# Redesigning a minibinder for an HPt domain

The target is an HPt (histidine-containing phosphotransfer) domain-containing protein from Cocleimonas.

Target sequence: MKDINFNKSEFFSLAESMDEVFPELVTVFFQETESSIDNMKNHIENKGWESVKDIGHSLKSSSRTFGAIGLSDISFQIEKFESNDEKEIDQLFQDFVSEYEAVKQLILTLQSESN

Starting minibinder: MTKEEKKEEFKKEYLEAKELLEKRGSPLMILIADRMYEIYLKNPGKARRFKLIYDDKVVLDIEFN

The predicted pose of the binder on its target:
């Protein structure tokens, strides 16, 4: 069983505030995060380190908005990684993808239970 | 403050937040801000509050009434 750092209270507070549009926001969060993963992979392959850091910066804010604290922490590390440490960024990217998969499953579970 | 004055104040805050988010290249945060603004305009009559945080700062602060 994988533990992730996720604030359910913040997630449900967002859900209450957004009301009937919340399912759309979750869908967009998934779509944008998955697009960012693809974009980051391409930038890493091309050594576009500033673009990688920019994506990390953006993912930090969106992850935190949905209560995904652990995902946001990895995003922050991606934003701040040492540009000459390619092993570090490869590991951070793998960590992000793994954490995101767990976050996505948790959110889907929370949505089905709140029906 | 009248309802129209509050509505105009929030529109100003929304436009300022959107301008910042567009400069920083955050499409998801822009979409969230747009949806918050749409919800505010509909004003569903529930008391609730939501803060949109970007770059460790509150950039949009909605109070629903």
């Amino acid at each position: 069983m994988k533990d992730i750092n996720f604030n359910k209270s913040e997630f449900f507070s967002l859900a209450e505030s957004m009301d009937e549009v919340f399912p759309e926001l979750v869908t967009v969060f998934f779509q944008e995060t998955e697009s960012s993963i693809d974009n980051m992979k391409n930038h890493i392959e091309n050594k576009g380190w500033e673009s990688v850091k920019d994506i990390g910066h953006s993912l930090k804010s969106s992850s935190r908005t949905f209560g995904a604290i652990g995902l946001s922490d990895i995003s922050f590390q991606i934003e701040k990684f040492e540009s000459n440490d390619e092993k570090e960024i490869d590991q951070l990217f793998q960590d992000f993808v793994s954490e995101y998969e767990a976050v996505k499953q948790l959110i889907l579970t929370l949505q089905s239970e709140s029906n | 403050m009248t309802k129209e004055e509050k509505k105009e104040e929030f529109k100003k805050e929304y436009l300022e937040a959107k301008e910042l988010l567009e400069k920083r290249g955050s499409p998801l945060m822009i979409l969230i801000a747009d949806r918050m603004y749409e919800i505010y305009l509909k004003n569903p009559g529930k008391a609730r509050r939501f803060k949109l945080i970007y770059d460790d700062k509150v950039v949009l602060d909605i109070e629903f009434n």

Every structure and binding outcome here is a computed prediction, with no affinity measurement behind it.

## G25K

The G25K candidate should bind about as well as the starting design, our first baseline. Glycine and lysine both only graze target S58 from this binder loop. Elsewhere, binder R48 gains a hydrogen bond to the backbone of target E16, while binder Y54 stops packing against target H57. The baseline stays.

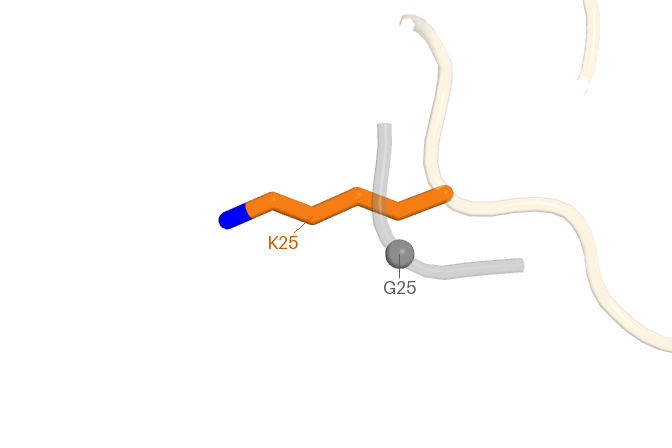
G25K, with no target residue near enough to draw; close-ups show old side chains in gray, new ones in orange and target residues in blue. Each close-up shows one of several predicted models, with close polar atoms joined by dashes; only those that persist from model to model count as bonds in the text.

## R35K, I39V and K46R

With R35K, I39V and K46R, predicted binding strength holds steady. On the binder's second helix, K35 keeps arginine's salt bridge to target E24, while the shorter V39 loosens its contact with target M18. Loop residue R46 forms a salt bridge to target D19, which lysine only brushed. These shifts may offset each other, and none is kept.

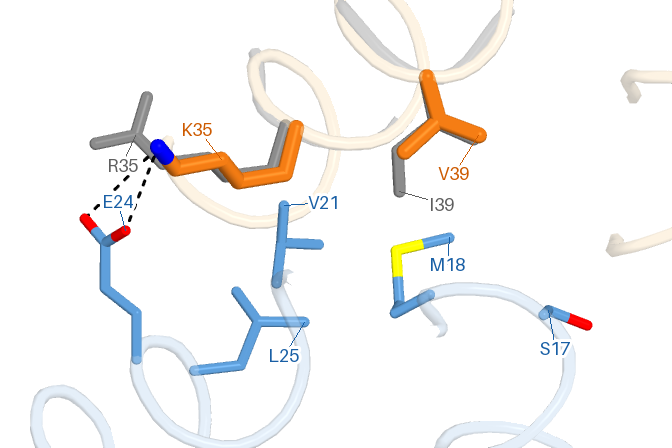
R35K and I39V beside target S17, M18, V21, E24 and L25.

## M29L, Y37W and I39V

The candidate with M29L, Y37W and I39V is likely on par with the baseline. All three sit on the binder's second helix. L29 rests against target S61 and S62 as methionine did, and neither aromatic at 37 makes steady target contact. V39 still meets target M18 and adds V21. The baseline is unchanged.

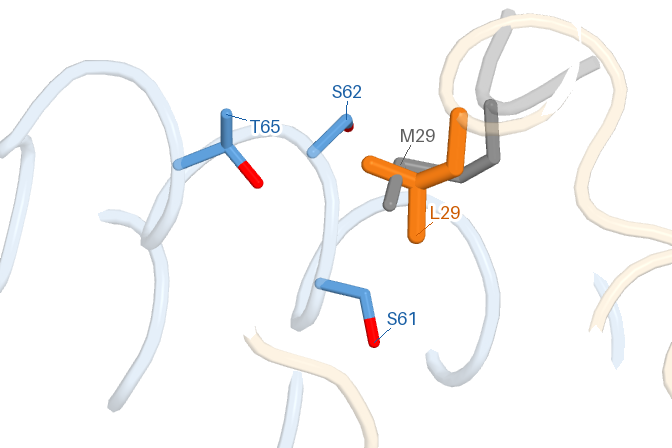
M29L beside target S61, S62 and T65.

## S26N and I39V

Relative to the baseline, S26N and I39V make the predicted interaction stronger. Binder loop residue N26 skims target S62 as well as S58, and V39 retains the packing on target M18. Binder K42 gains a salt bridge to target E20, and target H57 gains a hydrogen bond from binder D55 while losing its packing with binder Y54. The added polar contacts may help, but neither replacement is tested alone. This becomes the baseline.

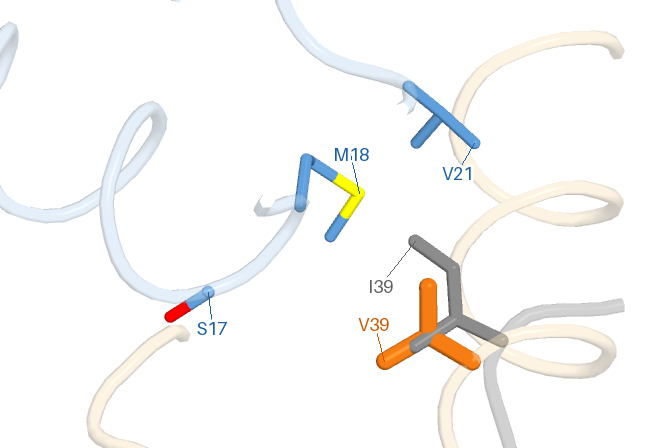
I39V beside target S17, M18 and V21.

## M36P

The M36P candidate should bind far less tightly than the baseline. Binder M36 lies against target M18, and with proline the complex cannot be modelled reliably. Proline lacks both methionine's reach and the backbone NH a helix needs, so it probably disrupts the second helix along with the contact. M36 stays.

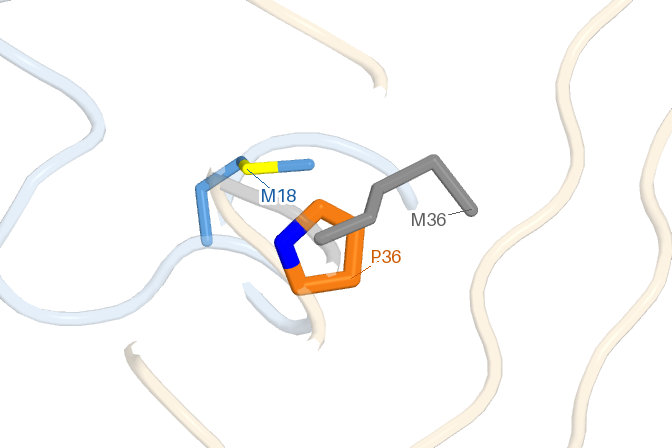
M36P beside target M18.

## L31F, K42E and Y54F

With L31F, K42E and Y54F, predicted binding weakens. In the baseline, binder L31 nestles against target L25 and V28, binder K42 pairs with target E20, and strand residue Y54 hydrogen-bonds to target H57. The replacements add bulk, reverse a charge and remove a hydroxyl, respectively. Any could hurt, and no dependable pose emerges to tell them apart. All are dropped.

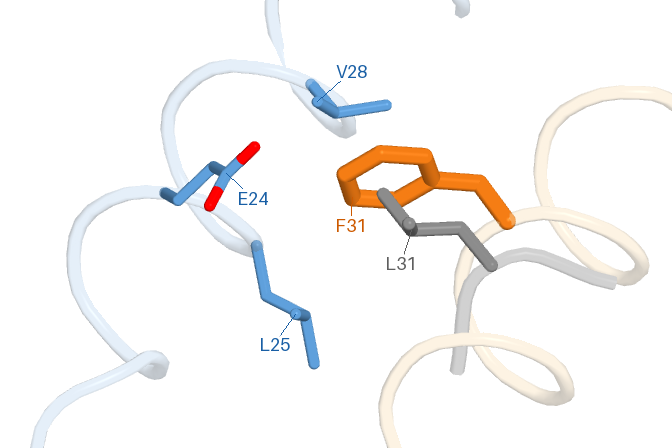
L31F beside target E24, L25 and V28.

## L31V

The L31V candidate is likely a looser binder than the baseline, and its placement on the target is uncertain. Valine is shorter than leucine and less comfortable in a helix, so it may not reach target L25 and V28 as well. Together with the phenylalanine candidate, this suggests that shape matters here beyond hydrophobicity. L31 stays.

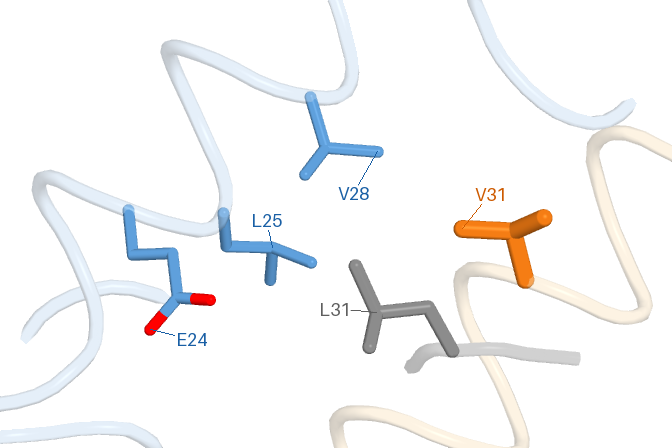
L31V beside target E24, L25 and V28.

## L28R, R35N and K46S

Relative to the baseline, L28R, R35N and K46S make the predicted interaction much weaker. Binder L28 normally sits against target V28, F29 and S62, a largely nonpolar spot that would poorly suit arginine. The other replacements remove the charges that pair with target E24 and D19. No trustworthy pose results, the effects cannot be separated, and the baseline stands.

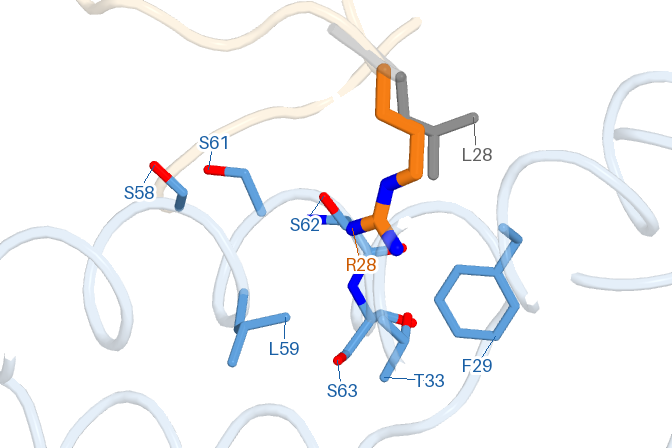
L28R laid onto the earlier design's pose, with target F29, S58, S61, S62 and their neighbors.

## R35Q and R48Q

The candidate with R35Q and R48Q should bind less tightly than the baseline. Binder R35 lies along target V21 and forms a salt bridge with target E24, whereas R48, on the binder's first strand, only grazes target S17. Neutral glutamine cannot make that bridge, a plausible cost, though the pose is unresolved and either replacement could contribute. Both arginines stay.

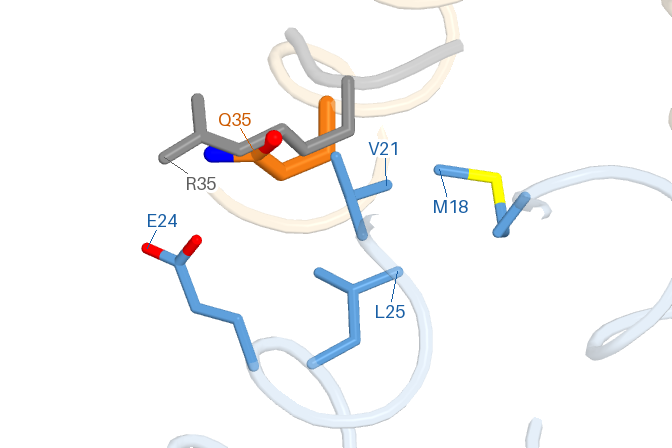
R35Q beside target M18, V21, E24 and L25.

## R24L, K46M and D55W

With R24L, K46M and D55W, predicted binding falls sharply. In the baseline, R24 on the binder's first helix brushes target H57 and S58, while loop residues K46 and D55 make a salt bridge to target D19 and a hydrogen bond to target H57, respectively. Hydrophobic side chains probably suit these polar partners badly, but no credible pose shows how. None is kept.

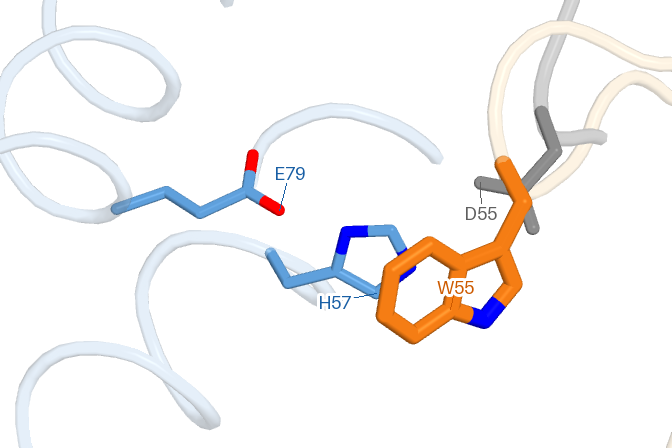
D55W beside target H57 and E79.

## R48H

The R48H candidate is likely looser than the baseline, and it has no reliable pose. Binder R48's faint contact with target S17 does not explain this. Perhaps arginine's length and charge matter near the acidic target residues E16 and D19. R48 stays.

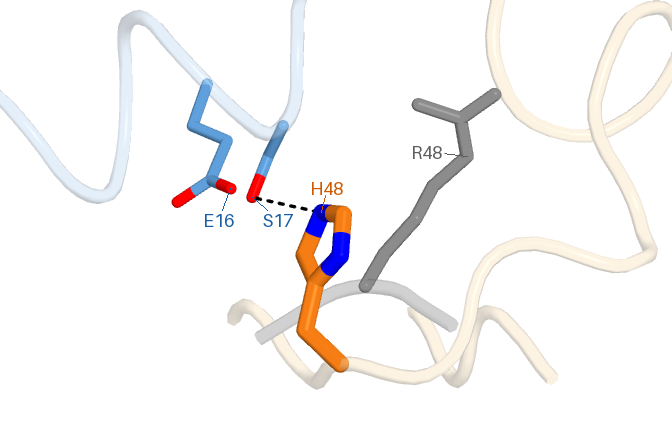
R48H beside target E16 and S17.

## M29K and R48K

Relative to the baseline, M29K and R48K make the predicted interaction weaker. Binder K29 hydrogen-bonds to target S61 where methionine packed, and K48 has no steady target contact. Binder I32 also leaves target T65, binder K42 loses target E20, and binder R49 loses its backbone hydrogen bond to target S13. The new bond apparently cannot compensate, so the baseline stands.

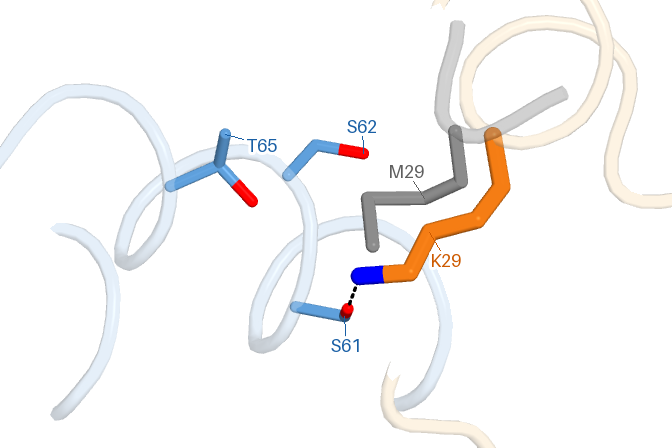
M29K beside target S61, S62 and T65.

## E13Q

The E13Q candidate should bind far more tightly than the baseline. Neither residue at this position on the binder's first helix makes steady target contact, so the effect appears indirect. Binder I32, R35 and V39 gain packing against target F66, L25 and V21, respectively, while binder R49, F50 and D55 lose contacts with target S13, L14 and H57.

Removing a negative charge might help against this acidic target, or let the second helix settle differently, but the contacts do not establish why. This is the new baseline.

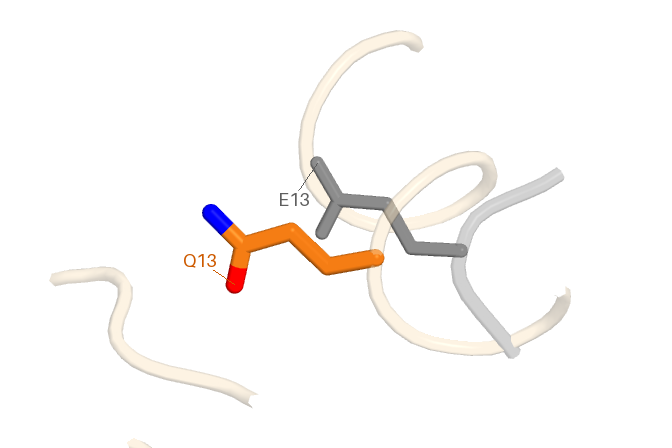
E13Q, with no target residue near enough to draw.

## R48Y, R49Y and D55Q

With R48Y, R49Y and D55Q, predicted binding drops steeply. In the current baseline, binder R48 packs against target S17, hydrogen-bonds to its backbone and forms a salt bridge with target D19. Binder R49 only skims target S17, while binder D55 pairs with target K60. Neutralizing both salt-bridging side chains is a plausible cause, although the pose is too uncertain to confirm it. All are dropped.

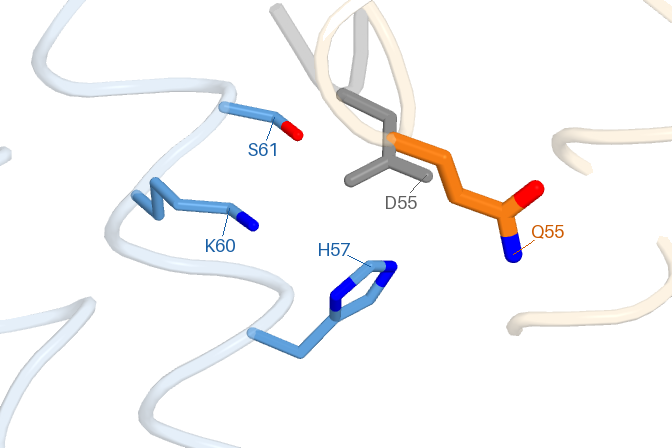
D55Q beside target H57, K60 and S61.

## E19A and D56G

The candidate with E19A and D56G is likely on par with the baseline. Position 19, on the binder's first helix, has no steady target contact either way, and glycine at loop position 56 gives up only a glancing contact with target K60. Little seems to be at stake, and the baseline stays.

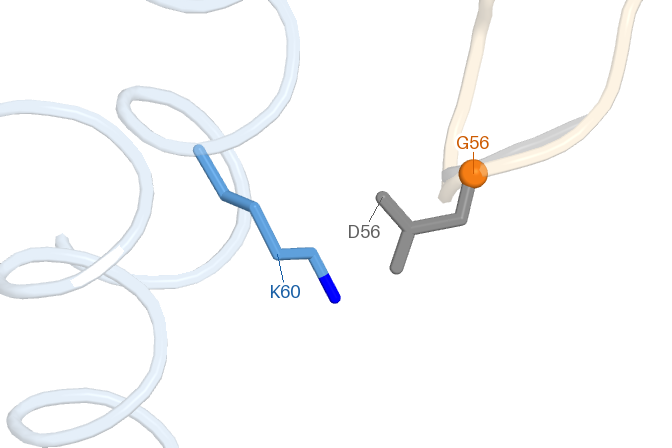
D56G beside target K60.

## K11E, R24E and I32V

Relative to the baseline, K11E, R24E and I32V make the predicted interaction stronger. Binder position 11 stays out of contact. Binder E24 accepts a hydrogen bond from target H57, which arginine only brushed, while binder Y54 loses its own bond to that histidine.

The smaller binder V32 keeps target L25 but releases F66, which binder L28 picks up. Binder D56 gains a salt bridge to target K60, and binder M29 leaves target S61. The new polar pairings may help, though no replacement is isolated. All three join the baseline.

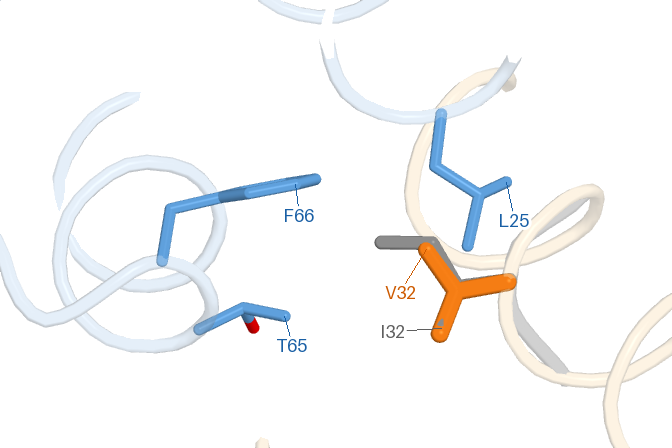
I32V beside target L25, T65 and F66.

## K46G, R48Q and F50L

The candidate with K46G, R48Q and F50L should bind far less tightly than the baseline. Binder K46 and R48 both form salt bridges to target D19, and strand residue F50 rests against target S17. Removing both charges and the aromatic ring probably undermines this edge of the interface, though no convincing pose is available. None is kept.

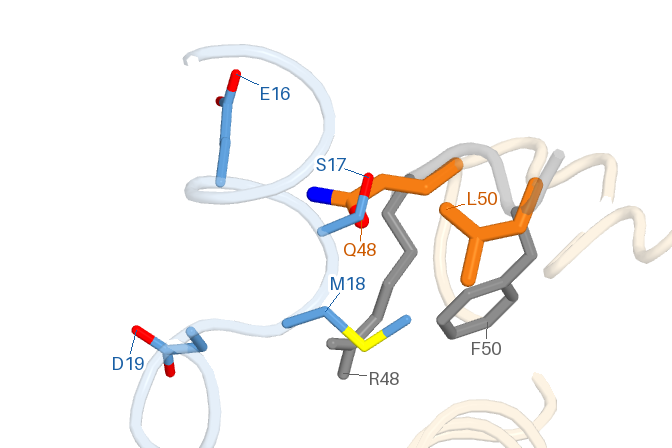
R48Q and F50L beside target E16, S17, M18 and D19.

## What this target wants

The best design carries K11E, E13Q, R24E, S26N, I32V and I39V. It is predicted to bind far better than the start, with a confidently modelled interface.

Final sequence: MTKEEKKEEFEKQYLEAKELLEKEGNPLMILVADRMYEVYLKNPGKARRFKLIYDDKVVLDIEFN

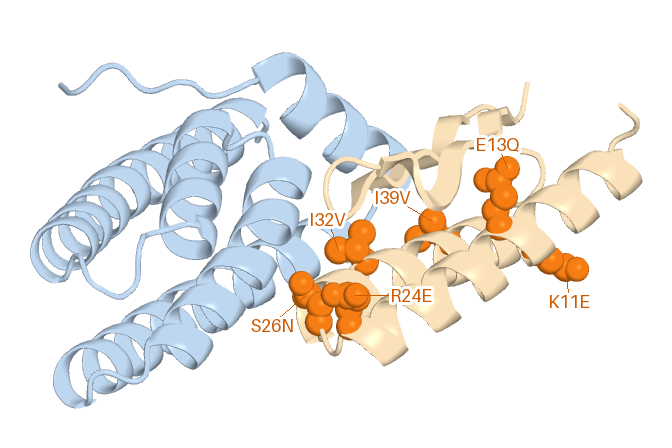
The final complex, with the target pale blue, the binder pale orange and side chains that differ from the start as orange spheres.

The predictions favor a hydrophobic face on the binder's second helix. L28 meets target V28, F29 and F66, L31 meets target L25 and V28, and M36 meets target M18. Valines suffice at 32 and 39, against target L25 and V21. Binder F50 and Y54 add aromatic packing on target S17 and S61.

Around this core, they favor complementary charges: binder R35 for target E24, K42 for target E20, and K46 and R48 for target D19. Across the interface, acidic binder residues E24, D55 and D56 serve target H57 and K60, though D56 appeared dispensable before it formed its salt bridge. Away from the target, glutamine is favored over glutamate at binder position 13.

The clearest things to avoid are proline at binder position 36, valine at 31 and histidine at 48. Combined replacements also argue, less directly, against putting a charge at 28 or stripping the positive charges that face the target's acidic residues.